# Reading a Nanobody Interface, One Replacement at a Time

The target is the ACT domain-containing protein from an Elusimicrobiota bacterium.

Target sequence: MKIKAVDCLEWKAPNKPGELLRFAAAFKKKGVDMDILWNCGPHGLIGGAAKKPAKLAAALKELGVQAQACTGFHIMGKDKAGALVKVFEKLSAAGINVDFCTALAAKGKFAAVVWVKDGDVAMARKALKA

Starting nanobody sequence: QVQLVESGGGLVQPGGSLRLSCAASGFTVSTYVMGWYRQAPGKQRELVARFEKYFGTDYADSVKGRFTISGDNAKNTVYLQMNSLKPEDTAVYYCNANRRDLRQGDIELNYWGQGTQVTVSS

A model of the two together, with the target as the first chain:
């Protein structure tokens, strides 16, 4: 199981039809290659990570979006029962709450991303050895 | 729990150099908008330099080419290198950290250090 801290950007957008398309189309036009894209519609929150974070930042600026940097923890491994339990145990033992987590499994592998409060990032890096 | 501690101020002759440091705790400098501001006696606090990762650096016109903001993420510290100092640079210099907490209702987080005195005189 491999855990890595990744540079992400997050921003606000209206929760209405076509907003994700607007960003996805702009990213395509600008050649922004996204590794992670997530959205929480009721909160109007979008975020992700690109292979070239500065290129993502430039695209968002052109769209008039106030984006900000944050840190995510990218987790990859074999898809087996309880794969994330060890990750959550380490964060819990360090007193760290998880703000957001998403995970997908396919063809015997899984990938997950975990976000914590900004003030907990340094401690989470230590706890996860990332 | 957030702290910003400035250091490196002092008395210097015109043309001299100083390096200010801002040691941060309770947050990660690389995800904040970090800035240096200054306030001379009887004047309003003014921006000197500002840095946001991926979004760039901004300097007051009066310091361009003389001052450089930089950071050391491993030490969670931001610096202001001040060269070719002038008497007009005499002020208390403050470190500032700003971020929006988009996950908790889009709240502004805005923190200031207590300042460090820089005096440029013959």
């Amino acid at each position: 199981m491999k855990i890595k801290a990744v540079d992400c950007l997050e921003w606000k957008a209206p929760n209405k039809p076509g907003e994700l398309l607007r960003f996805a189309a702009a990213f395509k036009k600008k050649g922004v290659d996204m590794d992670i894209l997530w959205n929480c519609g009721p909160h109007g929150l979008i975020g992700g990570a690109a292979k070239k974070p500065a290129k993502l930042a430039a695209a968002l600026k052109e769209l008039g979006v106030q984006a900000q940097a944050c840190t995510g923890f990218h987790i990859m491994g074999k898809d087996k029962a309880g794969a994330l339990v060890k990750v959550f145990e380490k964060l819990s033992a360090a007193g760290i709450n998880v703000d957001f987590c998403t995970a997908l499994a396919a063809k015997g592998k899984f990938a997950a991303v975990v976000w914590v409060k900004d003030g907990d990032v340094a401690m989470a890096r230590k706890a996860l050895k990332a | 729990q957030v702290q910003l501690v400035e250091s490196g101020g002092g008395l210097v002759q015109p043309g001299g150099s100083l390096r200010l440091s801002c040691a941060a705790s309770g947050f990660t400098v690389s995800t904040y908008v970090m800035g240096w501001y200054r306030q001379a006696p009887g004047k309003q606090r003014e921006l000197v330099a500002r840095f946001e990762k991926y979004f760039g650096t901004d300097y007051a016109d009066s310091v361009k080419g003389r001052f450089t903001i930089s950071g050391d993420n491993a030490k969670n510290t931001v610096y202001l290198q001040m060269n070719s100092l002038k008497p007009e640079d005499t002020a208390v210099y403050y470190c500032n950290a700003n971020r929006r907490d988009l996950r908790q209702g889009d709240i502004e987080l805005n923190y200031w250090g207590q300042g460090t005195q820089v005096t440029v005189s013959s």

Every structure and every binding outcome here is computed, not measured, so read each one as a prediction.

## 1. T31R and Y32W

Might the T31R, Y32W mutant be expected to bind the target more poorly than the starting design?

Prediction: No; it should bind better, and it becomes the current lead. Both positions are in CDR1 (residues are counted straight along each chain). T31 rests against A69 and C70 on a target strand and hydrogen-bonds to D118 on a helix. R31 keeps the strand contacts, adds V121 and a hydrogen bond to T71, and forms a salt bridge with D118. Y32 only grazes D118, whereas W32 hydrogen-bonds to it. A positive charge facing the acidic D118 probably helps, though the two replacements are not separated.

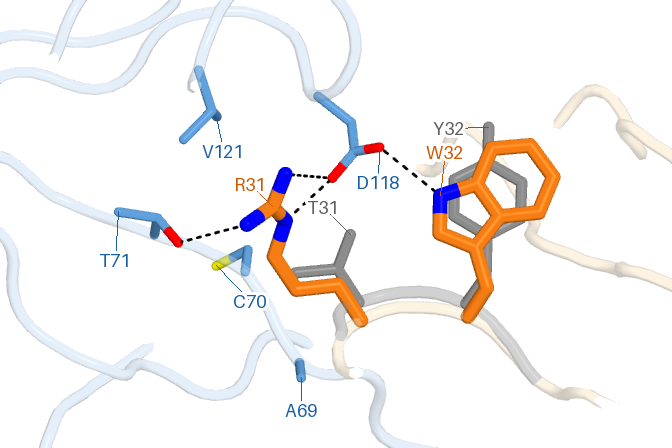
T31R and Y32W beside target residues A69, C70, T71, D118 and V121, with the old side chains gray, the new ones orange and the target blue. Each close-up shows one of several predicted models, with close polar atoms joined by dashes; some don't hold up in repeat predictions, and the text doesn't count them.

## 2. F55Y, R99V and L102F

What verdict would you give F55Y, R99V and L102F together for binding the target?

Prediction: Unfavourable; binding goes down by a large margin, and the current lead stays. In the lead, F55 (CDR2) sits against the target's A57 and A67. R99 (CDR3) forms salt bridges with E10 and D118, and L102 (CDR3) covers E10, W11, K12, L45 and Q68. The model finds no reliable placement for this mutant, so its new contacts cannot be read. Valine cannot replace arginine's charge beside two acidic residues, which may contribute, but the trio does not show which replacement does the harm.

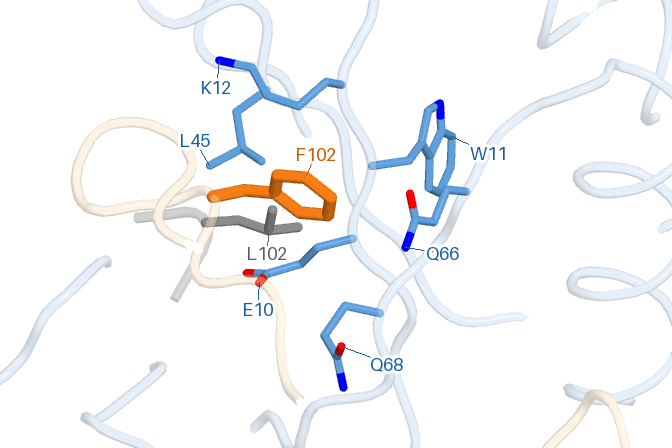
L102F beside target residues E10, W11, K12, L45, Q66 and Q68.

## 3. L102W

Rate L102W as positive, negative, or null for affinity.

Prediction: Positive, most likely, and the mutant becomes the current lead. L102, in CDR3, already covers E10, W11, K12, L45 and Q68 of the target. W102 keeps all of these and reaches Q66 and A67 as well. Nearby, the binder's Y54 gains contact with L9 and A69, while K53 loses its salt bridge with D7. The likely reason for the gain is size: a large aromatic side chain covers more of this surface than leucine does, apparently enough to outweigh the lost salt bridge.

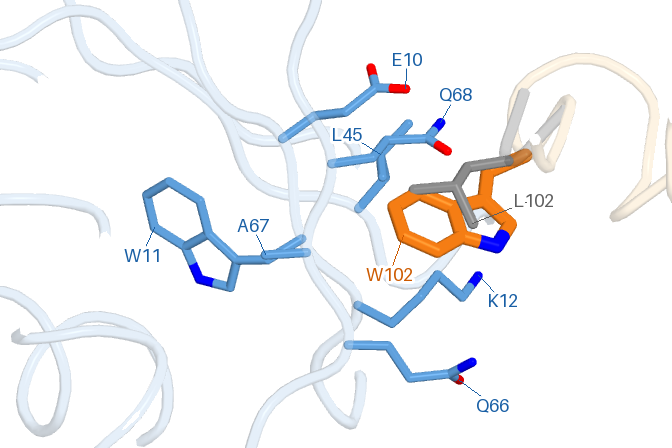
L102W beside target residues E10, W11, K12, L45, Q66, A67 and Q68.

## 4. S30Q, K53H and Q104N

Give a verdict on S30Q, K53H and Q104N together: tighter, looser, or same binding?

Prediction: Tighter, and the mutant becomes the current lead. In CDR1, S30 only skims A69, while Q30 hydrogen-bonds to the target's D7. In CDR2, K53 has just a marginal contact with D7, and H53 has no lasting one. In CDR3, Q104 is at the edge of reach of D99, while N104 hydrogen-bonds to it and lies against K117. The binder's R103 also gains contact with L45, although its D101 now sits near D99, a pairing of like charges. The new polar contacts plausibly account for the gain, but the share of each replacement is unknown.

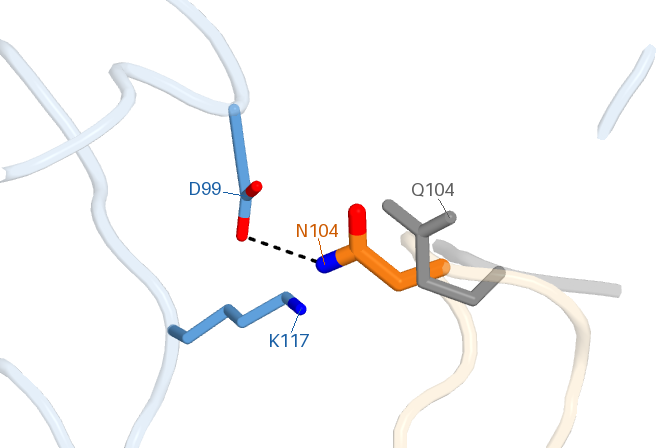
Q104N beside target residues D99 and K117.

## 5. E52R

Would the E52R mutant outcompete the current lead for the target?

Prediction: No, plausibly it would lose, so the lead is unchanged. Position 52 is in CDR2, at the margin of the interface. E52 makes only slight contact with the target's A67, and R52 does no more. The replacement reverses the side chain's charge, but the listed contacts do not explain the loss.

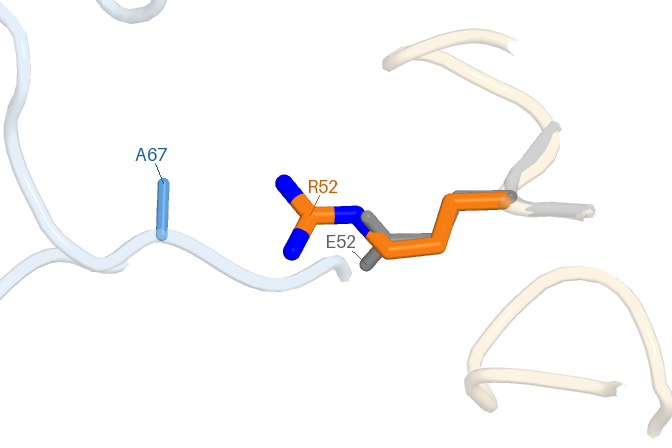
E52R beside target residue A67.

## 6. F55H, R100P and D101E

Might the F55H, R100P, D101E mutant be expected to bind the target more poorly?

Prediction: Yes, far poorer binding is expected, and the current lead stands. F55 (CDR2) packs against L9, A57 and A67, and its backbone hydrogen-bonds to K61. In CDR3, the backbone of R100 hydrogen-bonds to Q68, and D101 lies near the like-charged D99. The mutant has no dependable modelled placement, so none of these contacts can be followed. Histidine is more polar than phenylalanine and proline restricts the backbone, so either could plausibly hurt; the combination cannot say which does.

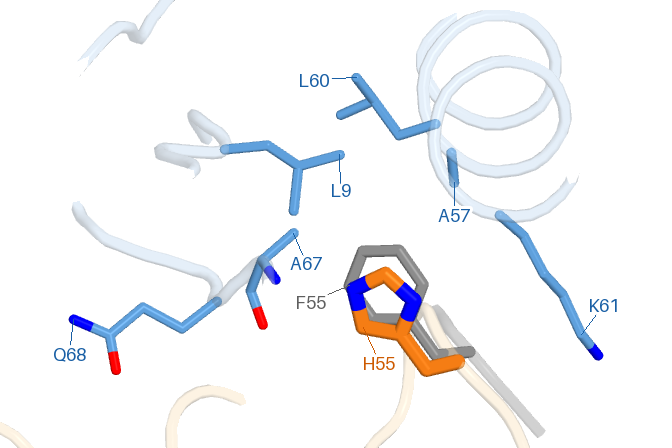
F55H beside target residues L9, A57, L60, K61, A67 and Q68.

## 7. T57S

What verdict would you give T57S for binding the target?

Prediction: Neutral; binding is flat, and the current lead is kept. T57 is in CDR2 but has no lasting contact with the target, and neither does S57. The binder's W32 picks up some packing on D118, with no predicted benefit. A small polar side chain replaces another away from the contact surface, which probably explains why so little changes.

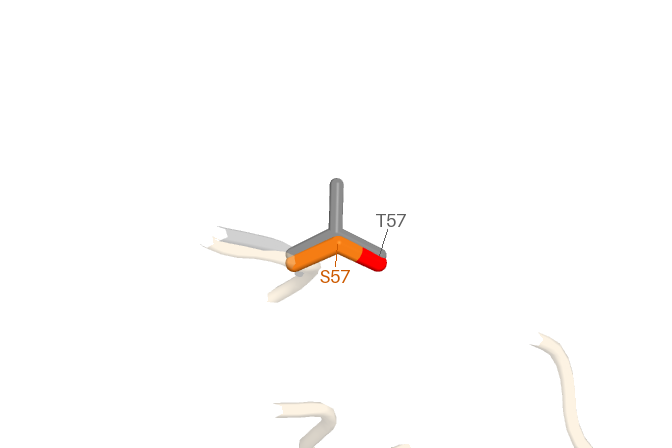
T57S, with no target residue close enough to be drawn.

## 8. R99E

Rate R99E as positive, negative, or null for affinity.

Prediction: Negative, most likely, and by a large margin; the lead does not change. R99, in CDR3, forms salt bridges with the target's E10 and D118, packs on Q68 and D118, and hydrogen-bonds through its side chain to the backbone of A69. E99 keeps no lasting contact. Other binder residues lose ground too: R31 leaves V121, R103 leaves L45 and N104 leaves K117. A new salt bridge between D106 and K12 does not make up for this. The likely cause is charge, since a negative side chain now faces two acidic residues.

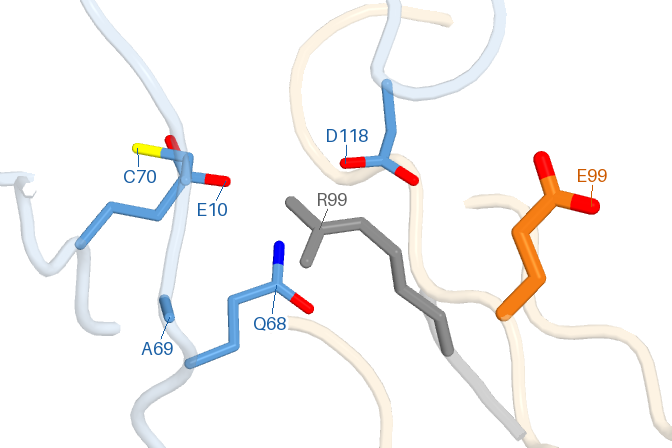
R99E beside target residues E10, Q68, A69, C70 and D118.

## 9. V33T, E52R and R100T

Give a verdict on V33T, E52R and R100T together: tighter, looser, or same binding?

Prediction: Same, so the current lead remains. V33 (CDR1) has no lasting target contact, and T33 has none either. R52 (CDR2) now hydrogen-bonds to the backbone of A67, where E52 only brushes that residue. In CDR3, T100 keeps the hydrogen bond to Q68. That bond comes from the binder's backbone, which probably explains why it survives the change of side chain. E52R alone is predicted to weaken binding, yet no loss appears here, and the contacts do not settle why.

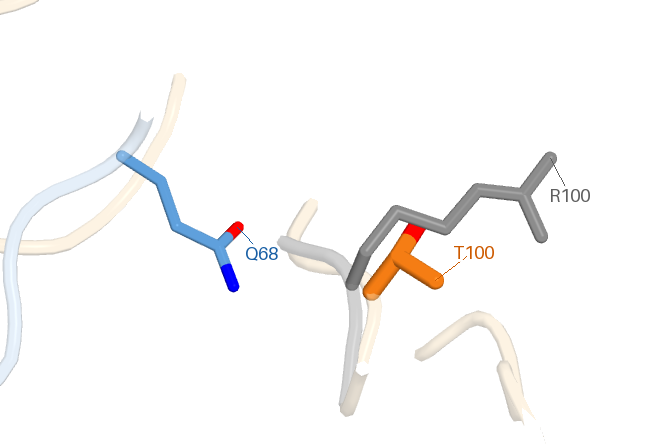
R100T beside target residue Q68.

## 10. Y54W

Would the Y54W mutant outcompete the current lead for the target?

Prediction: Plausibly not; they look evenly matched, and the lead stays in place. Y54, in CDR2, hydrogen-bonds to the target's D7 and packs on L9, P53, A54, A57 and A69. W54 gives up the hydrogen bond and the contacts with A57 and A69, but still covers L9, P53 and A54. A large aromatic side chain remains on this mostly nonpolar patch, which may be what offsets the losses.

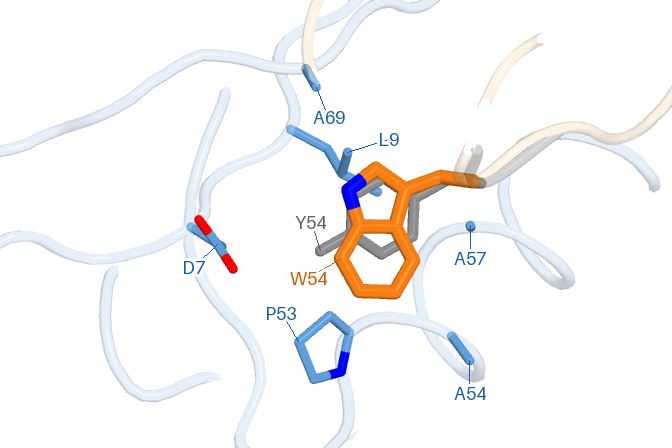
Y54W beside target residues D7, L9, P53, A54, A57 and A69.

## 11. V33T, T57S and R100T

Might the V33T, T57S, R100T mutant be expected to bind the target more poorly?

Prediction: No; binding should be similar, and the current lead is retained. Positions 33 (CDR1) and 57 (CDR2) lack lasting target contacts both before and after. T100 (CDR3) preserves the backbone hydrogen bond to Q68. W32 gains packing on D118 and D106 gains a salt bridge with K12, yet no improvement is predicted. The flat result fits replacements that leave the main contacts alone.

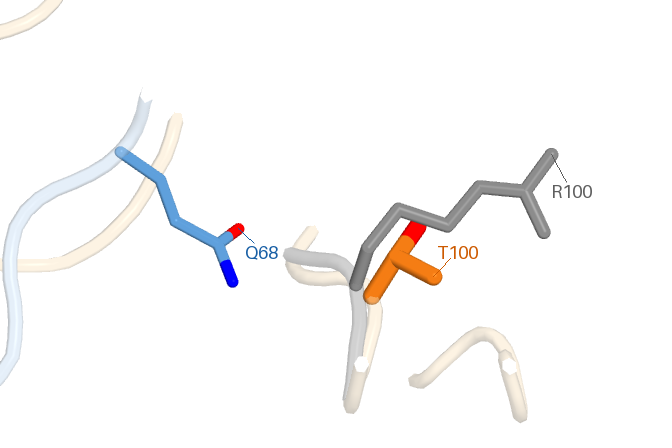
R100T beside target residue Q68.

## 12. R99L

What verdict would you give R99L for binding the target?

Prediction: Unfavourable; binding goes down sharply, and the lead is not replaced. R99 has its salt bridges with E10 and D118, its packing on Q68 and D118, and its hydrogen bond to the backbone of A69. L99 keeps only the packing on D118. Around it, R31 loses V121, Y54 loses A69 and R103 loses L45. Leucine has bulk but no charge, so the likely inference is that bulk alone cannot satisfy this acidic site.

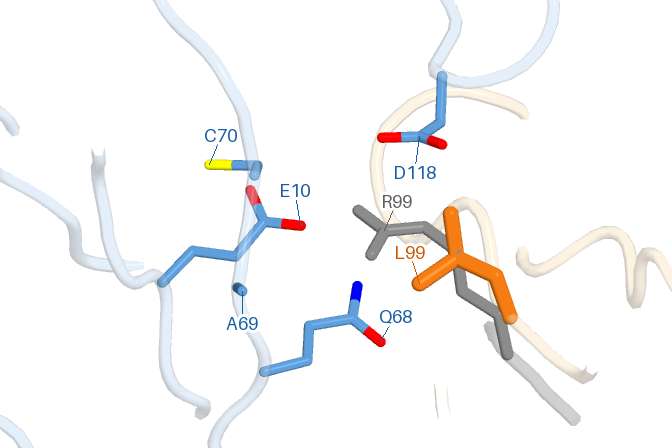
R99L beside target residues E10, Q68, A69, C70 and D118.

## 13. F55L

Rate F55L as positive, negative, or null for affinity.

Prediction: Negative, most likely, so the current lead holds. F55, in CDR2, packs on the target's L9, A57 and A67, with a backbone hydrogen bond to K61. L55 keeps A57 and A67 but loses both L9 and the K61 bond. Neighbouring Y54 exchanges its contact with A57 for one with D7. Leucine is nonpolar too, so the loss probably reflects the missing aromatic ring and its reach.

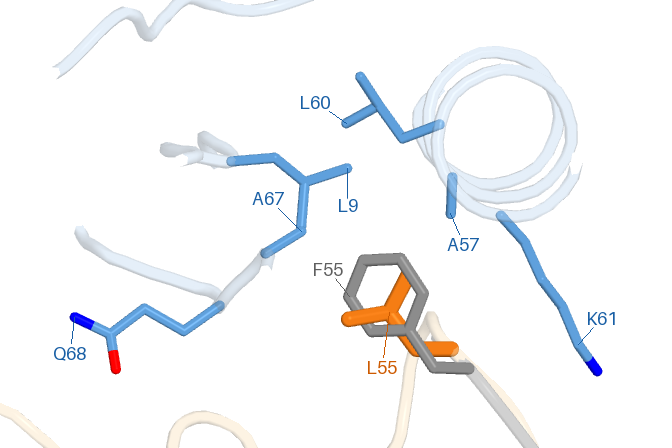
F55L beside target residues L9, A57, L60, K61, A67 and Q68.

## 14. W102F and N104Q

Give a verdict on W102F and N104Q together: tighter, looser, or same binding?

Prediction: Looser, and the current lead survives. Both positions are in CDR3. F102 touches the same target residues as W102: E10, K12, L45, Q66, A67 and Q68. Q104, however, loses N104's hydrogen bond to D99 and its packing on K117, and R103 loses L45. The like-charge approach of D101 to D99 disappears and D106 gains a salt bridge with K12, but neither rescues the mutant. The lost contacts at 104 may matter, as may the smaller ring at 102; the pair does not separate them.

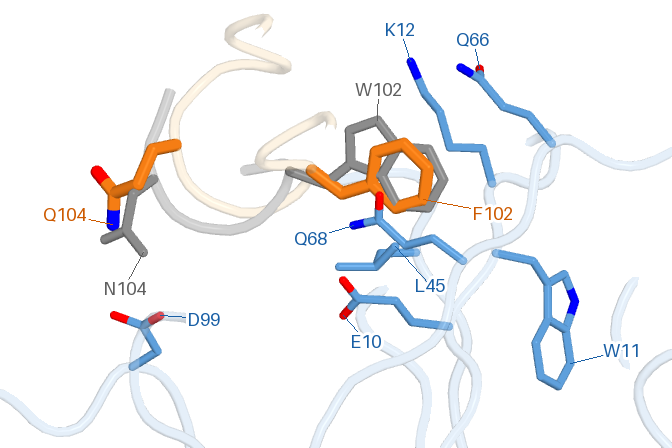
W102F and N104Q beside target residues E10, W11, K12, L45, Q66, Q68 and D99.

## 15. Y54S

Would the Y54S mutant outcompete the current lead for the target?

Prediction: No, plausibly it would lose, and heavily; the lead is unaltered. Y54 packs across L9, P53, A54, A57 and A69 and hydrogen-bonds to D7. S54 keeps only faint contact with L9, A57 and A69. Serine is small and has no ring, so it probably leaves this patch largely uncovered.

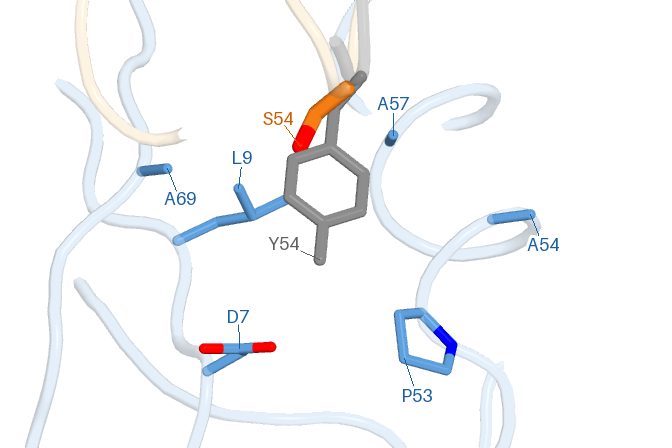
Y54S beside target residues D7, L9, P53, A54, A57 and A69.

## 16. T57S and R100T

Might the T57S, R100T mutant be expected to bind the target more poorly?

Prediction: No; binding should be similar, and the current lead is kept. Position 57 has no lasting target contact with either side chain, and T100 again holds Q68 through its backbone. W32 gains packing on D118 and D106 a salt bridge with K12, while R103 loses L45. The simplest inference is that neither side chain contributes much to binding.

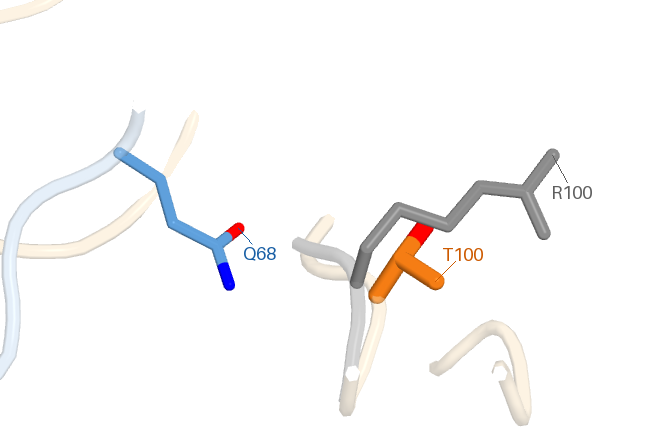
R100T beside target residue Q68.

## The final design

The overall best is the mutant from trial 4, which carries T31R, Y32W, L102W, S30Q, K53H and Q104N. It is predicted to bind far better than the starting design.

Final nanobody sequence: QVQLVESGGGLVQPGGSLRLSCAASGFTVQRWVMGWYRQAPGKQRELVARFEHYFGTDYADSVKGRFTISGDNAKNTVYLQMNSLKPEDTAVYYCNANRRDWRNGDIELNYWGQGTQVTVSS

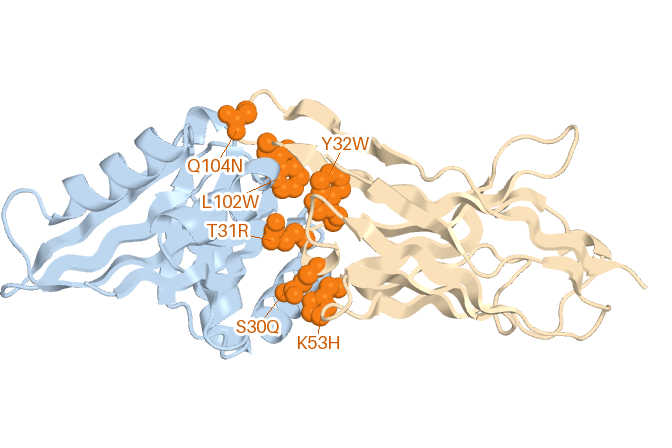
The whole final complex, with the target pale blue, the binder pale orange and the side chains that differ from the start shown as orange spheres.

## What this target wants from a binder

The predictions favor a binder that matches positive charge to the target's acidic residues and aromatic surface to its nonpolar patches. The clearest charge lesson is at binder position 99. Arginine there meets E10 and D118, and both the acidic and the nonpolar replacement tried alone are predicted to cost a great deal. Arginine at 31 also looks useful against D118, though it arrives together with W32.

Position 54 needs a large aromatic side chain: tyrosine and tryptophan come out level, while serine falls far behind. Position 55 favors phenylalanine over leucine; tyrosine and histidine appear only in failing combinations, so their own effects are unknown. At 102, tryptophan is predicted to beat leucine, and phenylalanine remains unresolved because it is never tried alone.

Polar side chains suit the edges, with Q30 near D7 and N104 near D99 and K117, though this evidence comes from grouped replacements. Positions 57 and 100 tolerate the small polar changes tried, as 33 appears to, so they offer little leverage. Proline at 100 is a risk that has not been isolated. Arginine at 52 is best avoided on its own, even though one combination absorbs it.

Above all, the predictions advise against removing the positive charge at 99 or the aromatic rings at 54 and 55.